The target is UDP-N-acetylmuramoyl-tripeptide--D-alanyl-D-alanine ligase from Betaproteobacteria.

Target sequence: MKFDAVIQGLQAFKPVARRGVRHQLRPELLLIDDTYNANPDSMRAGIDVLTSSRGPLVLIAGDMGEVGTRGAEFHQEIGLYAKEKGVGTLLACGDLMQNACSAFGSGARHYADLDTLCREAAETVRGMEAGTVLVKASNFMHFDRVVKAVLEALSDAAVSE

Starting minibinder: SARERRRELAKKLADRIIEMVKNGYYEEQYNILKKFFLAAETPQEKEMYELIKERVLKFLAEHPQYKFLYEKTKKRLEELEAAQ

Predicted complex (target, then binder):
Amino acid sequence: MKFDAVIQGLQAFKPVARRGVRHQLRPELLLIDDTYNANPDSMRAGIDVLTSSRGPLVLIAGDMGEVGTRGAEFHQEIGLYAKEKGVGTLLACGDLMQNACSAFGSGARHYADLDTLCREAAETVRGMEAGTVLVKASNFMHFDRVVKAVLEALSDAAVSE
Amino acid sequence: SARERRRELAKKLADRIIEMVKNGYYEEQYNILKKFFLAAETPQEKEMYELIKERVLKFLAEHPQYKFLYEKTKKRLEELEAAQ
């Protein structure tokens, strides 16, 4: 590939919202909005970013796409990976994420619906003084609503303090 | 001058890569840096690669949330450069 071709490809690149957007909620509290989509590879990459960040570490996850007939297996692997890499808390929604929560074990909570996850995630993050939170799911999970709920809760907390 | 124009272009290119990082394109930022390295043939292109690399790595180093990415990218580029 020619150098000019690399330049042209980079100049044409357009970032997609909800793909790792950072929100500094408090001086030492960071939320990573990665809710545009998720598959097994991108979820591992997101966990790598999260676990290289300041703790405590919270993963808020919904079902992944591109999993085919091995969906349960892939979600189990993600739960194990998150635990192995040092994620302390997993908050999840989605049928397949039950497998991740089971594999993650202690520190995982699975919620039956997104509204409940939104409220519980907001409460959890509002109580954090420091740390890093990653929110990631396939697009069909609508986890942008989780990010919205957390941002609203932290705006209230900042005013109250 | 032509050198000044190349330096300004390198800055713009680095800033675009930094925007990729800010929007979650972590592997893509390494892949673009790798492409610049492998495609650089002339002294001018090699200088541009170095300027782009320097600016991107500086940004990653200055932001604690990207510490993992700084360490990973720096190591991968060093290994790539040593292999050539």

Nothing here was measured: every structure and every effect on binding is a prediction.

## Round 1: K22E, K35Q, L38K

For the K22E, K35Q and L38K variant, predicted binding held about steady, so the starting design remained the baseline. In the binder's second helix, Q35 rested against target V6 as the lysine had, and position 38 stayed out of contact. E22, in the first helix, only grazed the target.

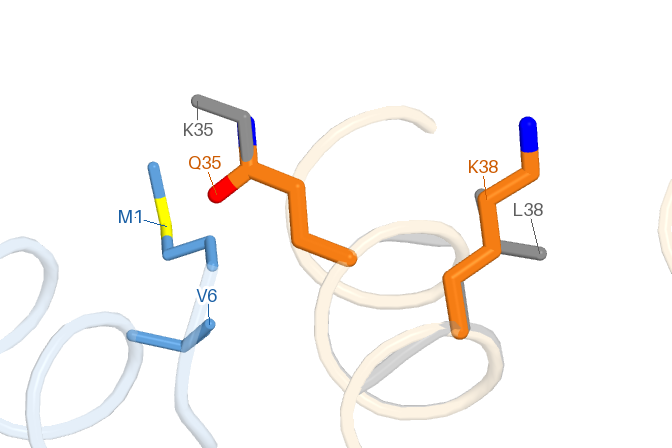
K35Q and L38K near target M1 and V6, with old side chains in gray, new ones in orange and target residues in blue. Each close-up shows one of several predicted models, with close polar atoms joined by dashes; the discussion ignores those that don't recur across predictions.

## Round 2: L9V, R16L, K67H

Modelled binding under L9V, R16L and K67H was roughly preserved, and the baseline stood. In the first helix, L16 gave up the arginine's hydrogen bond to the backbone of target Q11 but still lay against L10 and Q11, which may have sufficed in this pose. Neither V9 nor H67 made lasting contact.

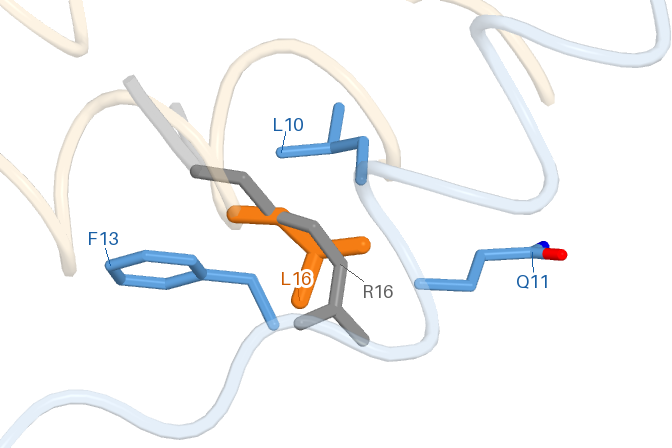
R16L with target L10, Q11 and F13.

## Round 3: L9I, M20V, P64Y

L9I, M20V and P64Y were a predicted setback and were dropped. V20, in the first helix, still met target F13, while I9 and the loop residue Y64 had no stable partners. The binder shifted, perhaps because of the shorter side chain at 20 or the loss of a rigid proline, but the contacts did not single out a cause.

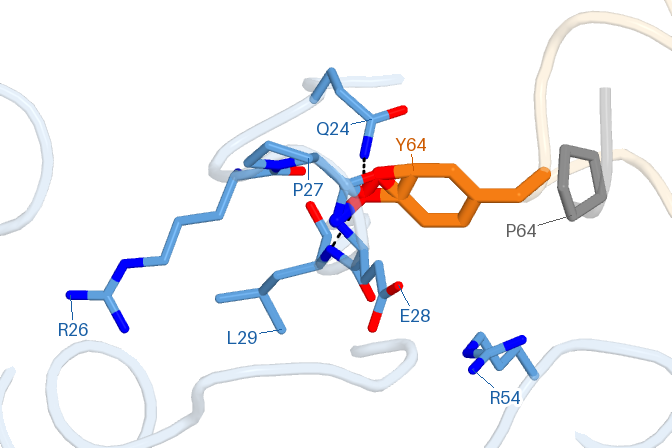
P64Y with target Q24, R26, P27, E28, L29 and R54.

## Round 4: F68V

With F68V, predicted binding grew stronger, making this the new baseline. In the fourth helix, the phenylalanine had leaned on target S52, whereas valine met D48. Binder Y26 gained contact with target A45 and G46, and binder E28 formed a salt bridge with target R19. Removing the bulky ring may have let the rest of the binder settle more snugly.

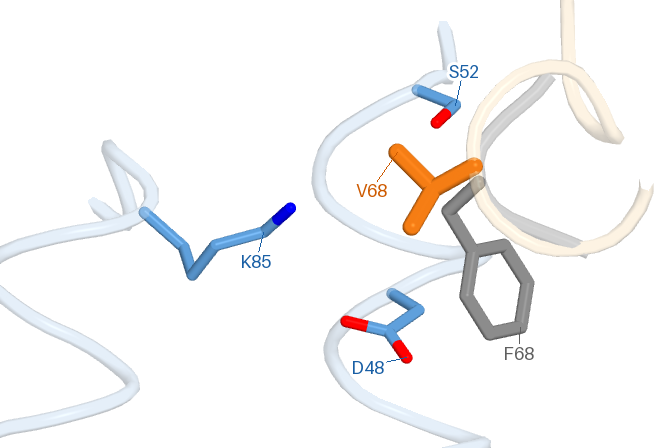
F68V with target D48, S52 and K85.

## Round 5: Y25L

Computed binding under Y25L was severely impaired, and the tyrosine stayed. From the loop after the first helix, Y25 had covered target F13, P15 and R19 and hydrogen-bonded to the backbone of V16. Leucine kept F13 and R19 but lost the other two. This single change suggests that the site rewards a broad ring with a polar tip.

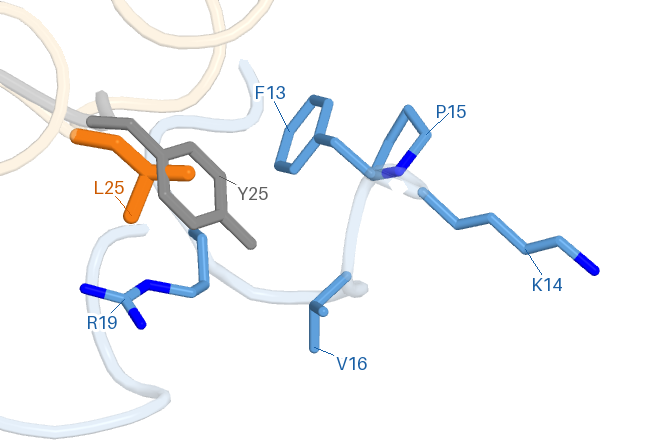
Y25L with target F13, K14, P15, V16 and R19.

## Round 6: E8K, I32Y, V68E

E8K, I32Y and V68E were likely a step backward for binding and were not kept. In the second helix, Y32 extended beyond target L10 to V6 and G9, hydrogen-bonding to the G9 backbone. But the pose moved, binder Y25 and Y26 lost contacts, and E68 left target D48, possibly through charge repulsion. K8 stayed clear of the target.

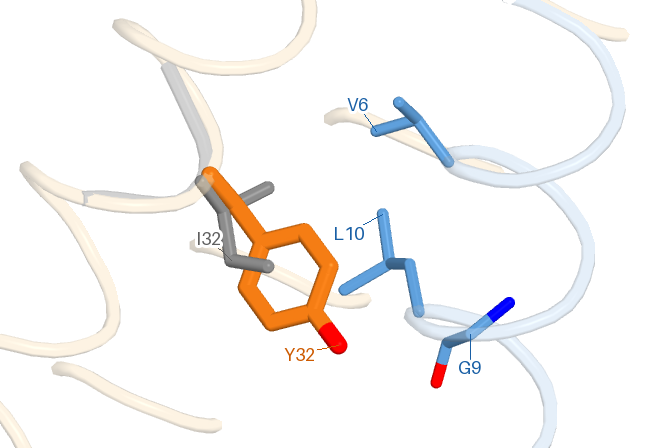
I32Y with target V6, G9 and L10.

## Round 7: E27K, F36Y, V68A

For the E27K, F36Y and V68A variant, predicted binding fell sharply, leaving the baseline in place. The binder could not be placed reliably, so its new contacts were unknown. F36, in the second helix, had nestled among target F3, V6, I7 and L10, a greasy patch that might resent a hydroxyl. Reversing the charge at 27, near target A45, or trimming V68 could also have mattered.

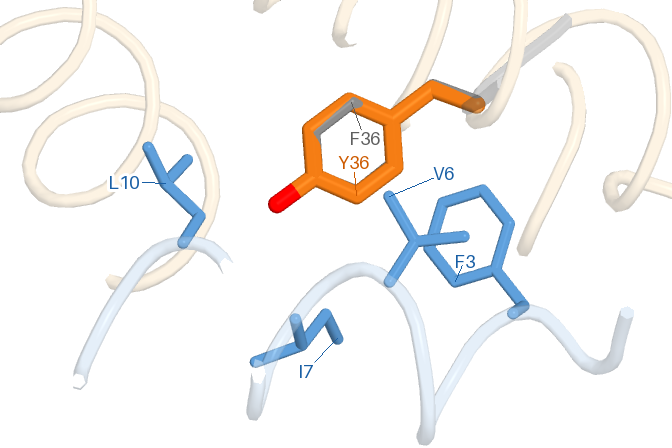
F36Y laid onto the earlier design's pose, with target F3, V6, I7 and L10.

## Round 8: K35L, E45Q, K67E

Modelled binding under K35L, E45Q and K67E was greatly improved, and all three entered the baseline. L35 and the third helix's Q45 kept their partners, target V6 and F3, now without bringing charges to those hydrophobic residues. In the fourth helix, K67 had only brushed target S52, but E67 lay against G68 and hydrogen-bonded to the backbone and side chain of T69.

The binder repositioned, and its R16 and V21 gained hydrogen bonds to target L10 and N39. Any of the three changes could have contributed.

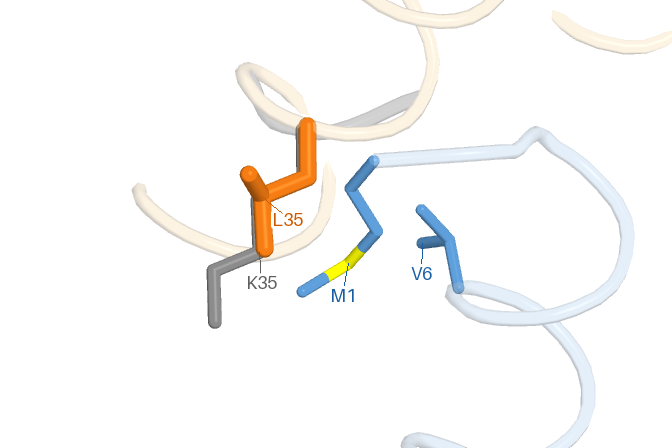
K35L with target M1 and V6.

## Round 9: Q65I

Q65I was a major predicted setback and was discarded. In the loop before the fourth helix, Q65 had touched target P40 and F74 while hydrogen-bonding to the backbone and side chain of D41. Isoleucine kept the packing but could make neither bond, and binder E67 also lost a bond to target T69. The amide apparently helped anchor this whole stretch.

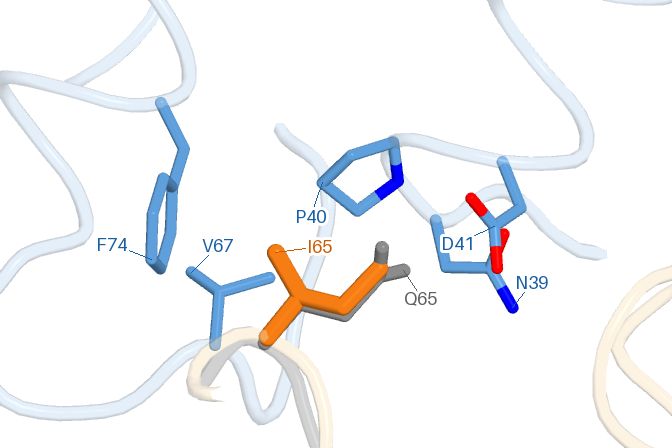
Q65I with target N39, P40, D41, V67 and F74.

## Round 10: R16I, A40I, E67K

With R16I, A40I and E67K, expected binding strength shrank considerably, so the baseline held. R16 had bonded to the backbone of target L10, Q11 and F13, whereas isoleucine could only lean on them. K67 abandoned target G68 and T69, and the loop residue I40 met target F3 as alanine had. The binder slid, regaining some contacts from before round 8, which suggests that one or both lost polar anchors had held the newer pose.

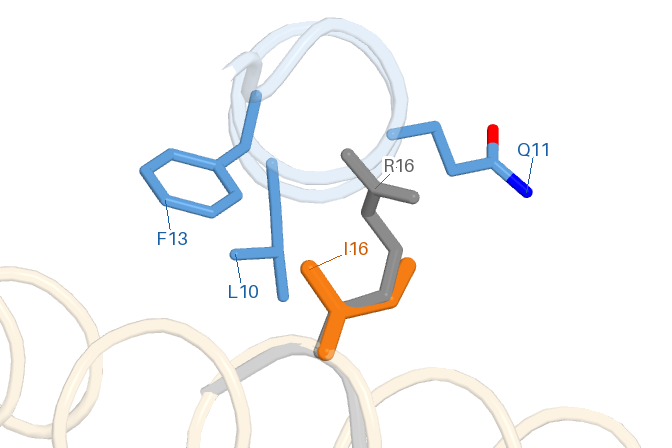
R16I with target L10, Q11 and F13.

## Round 11: R16N, Y25H, F36Y

Predicted binding under R16N, Y25H and F36Y was impaired, and none was retained. N16, probably too short, lost touch with the target. H25 kept target Y36 but let go of F13, P15 and R18. The binder's new Y36 held target F3 and I7 but lost V6 and L10. With three sites thinned at once, the cost could not be apportioned.

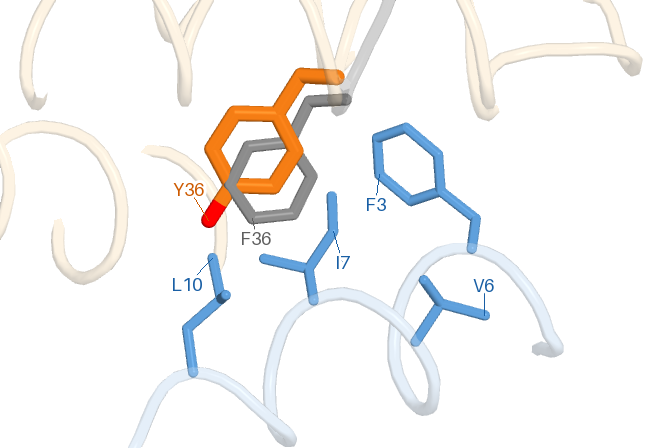
F36Y with target F3, V6, I7 and L10.

## Round 12: E19A, I32V, Y49F

E19A, I32V and Y49F were likely an improvement in binding and became the baseline. V32 sat on target L10 just as isoleucine had. Position 19, in the first helix, remained out of contact, and position 49, in the third, lost a glancing touch on target F3. The contacts did not explain the gain.

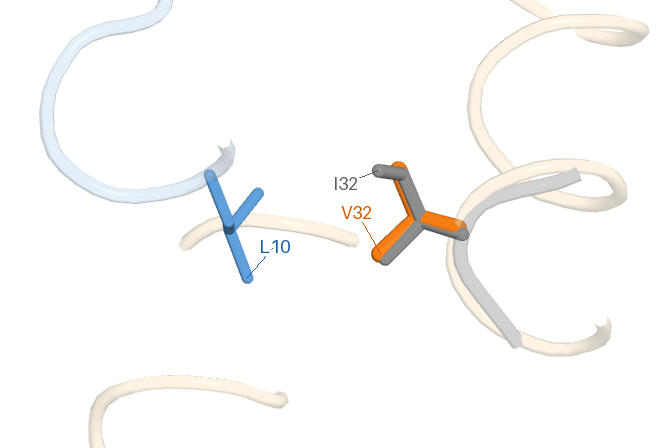
I32V with target L10.

## Round 13: R16I, K22E, E67K

For the R16I, K22E and E67K variant, computed binding weakened greatly, and the changes were set aside. The hydrogen bonds from positions 16 and 67 vanished again, and E22 lost the lysine's light contact with target N39, D41 and S42. As the pose shifted, the backbone of binder V21 and G24 came away from target N39 and N37.

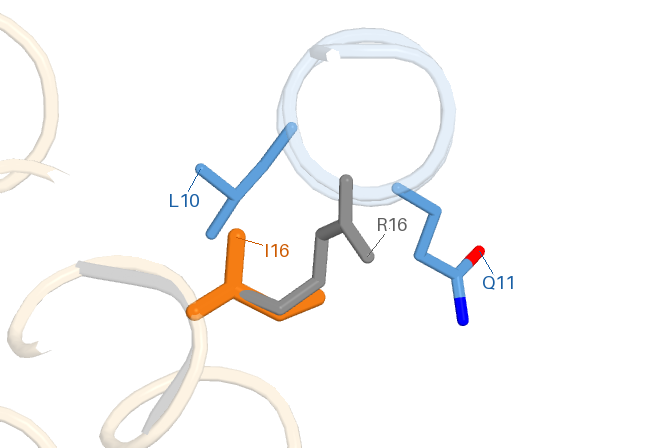
R16I with target L10 and Q11.

## Round 14: R16I, E67K, V68D

Modelled binding under R16I, E67K and V68D was heavily impaired, so the baseline stayed. The same hydrogen bonds disappeared and the binder moved. V68 had rested on target E66, but aspartate made no lasting contact, plausibly repelled by that acid. R16I and E67K always appeared together, so their effects could not be separated.

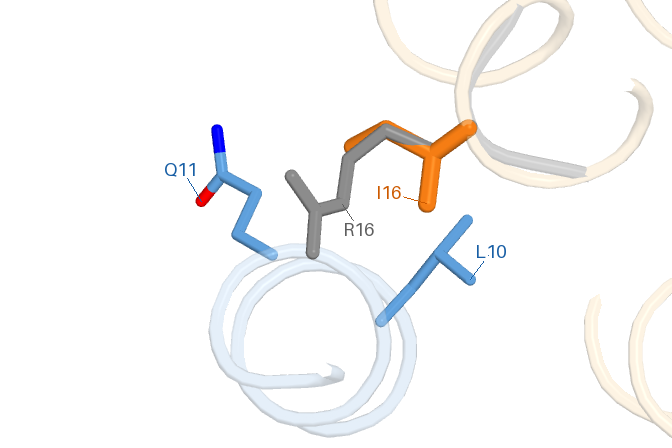
R16I with target L10 and Q11.

## Round 15: K22L, E28V, M48W

K22L, E28V and M48W were a large predicted setback and were not adopted. L22 still skimmed target N39 and D41, but without a positive charge to complement the aspartate. V28, in the second helix, could not replace the glutamate's hydrogen bond to target Y36. W48, in the third, stayed on target F3 with more bulk than methionine. Lost polar interactions and crowding were both plausible causes.

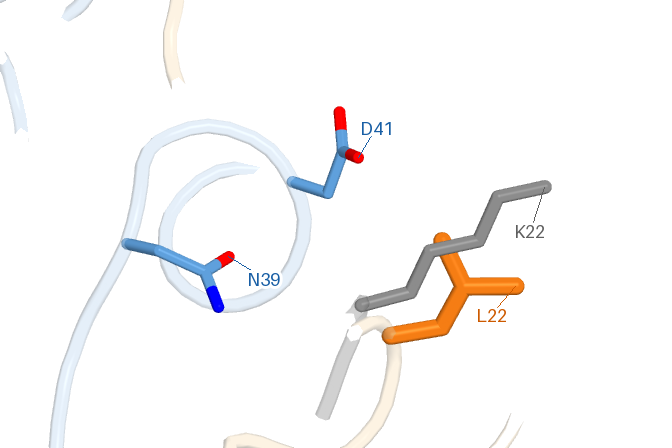
K22L with target N39 and D41.

## Round 16: G24D, A39E, E67T

With G24D, A39E and E67T, predicted binding stayed about level, and the baseline was unchanged. In the loop, G24 had offered only a backbone bond to target N37. D24 touched target N37 and A38, hydrogen-bonded to N39 and S42, and formed a salt bridge with K136. E39, in the second helix, reached past target F3 to M1 and K2. Meanwhile, T67 let go of target G68 and T69, and binder Y25 and E28 lost target Y36. Gains and losses may have cancelled.

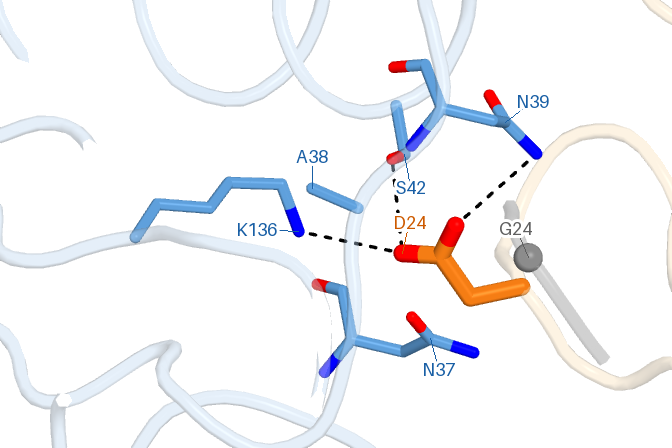
G24D with target N37, A38, N39, S42 and K136.

## What this target wants

The best design came from round 12 and carried E19A, I32V, K35L, E45Q, Y49F, K67E and F68V. It was predicted to bind far better than the start, with a confidently modelled interface.

Final sequence: SARERRRELAKKLADRIIAMVKNGYYEEQYNVLKLFFLAAETPQQKEMFELIKERVLKFLAEHPQYEVLYEKTKKRLEELEAAQ

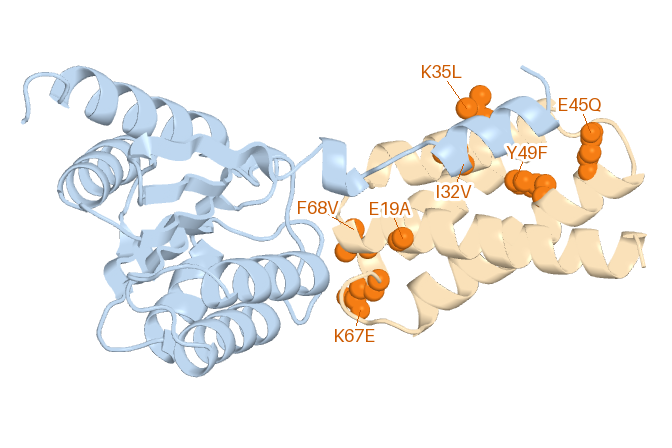
The final complex, with the target in pale blue, the binder in pale orange and side chains that differ from the start as orange spheres.

The predictions favored a largely hydrophobic face against target F3, V6, I7, L10 and F13. Binder L13, I17, M20, V32, L35 and F36 supplied it, with A39, A40, Q45 and M48 surrounding target F3. Beside this face, they favored tyrosine at binder position 25, spanning target F13, P15, R19 and Y36.

Elsewhere, the predictions favored hydrogen-bonding side chains: Q65 for target D41 most clearly and, on evidence from combined changes, R16 for the backbone of target L10, Q11 and F13, E28 for target Y36, and E67 for target T69. The bonds from 28 and 67 could be lost at little net predicted cost when new contacts formed at 24 and 39. At 68, valine was preferred to phenylalanine.

The clearest things to avoid were leucine at 25 and isoleucine at 65. Tyrosine at 36, an acid at 68 and the pairing of I16 with K67 also appeared only in designs predicted to bind worse, though always alongside other changes.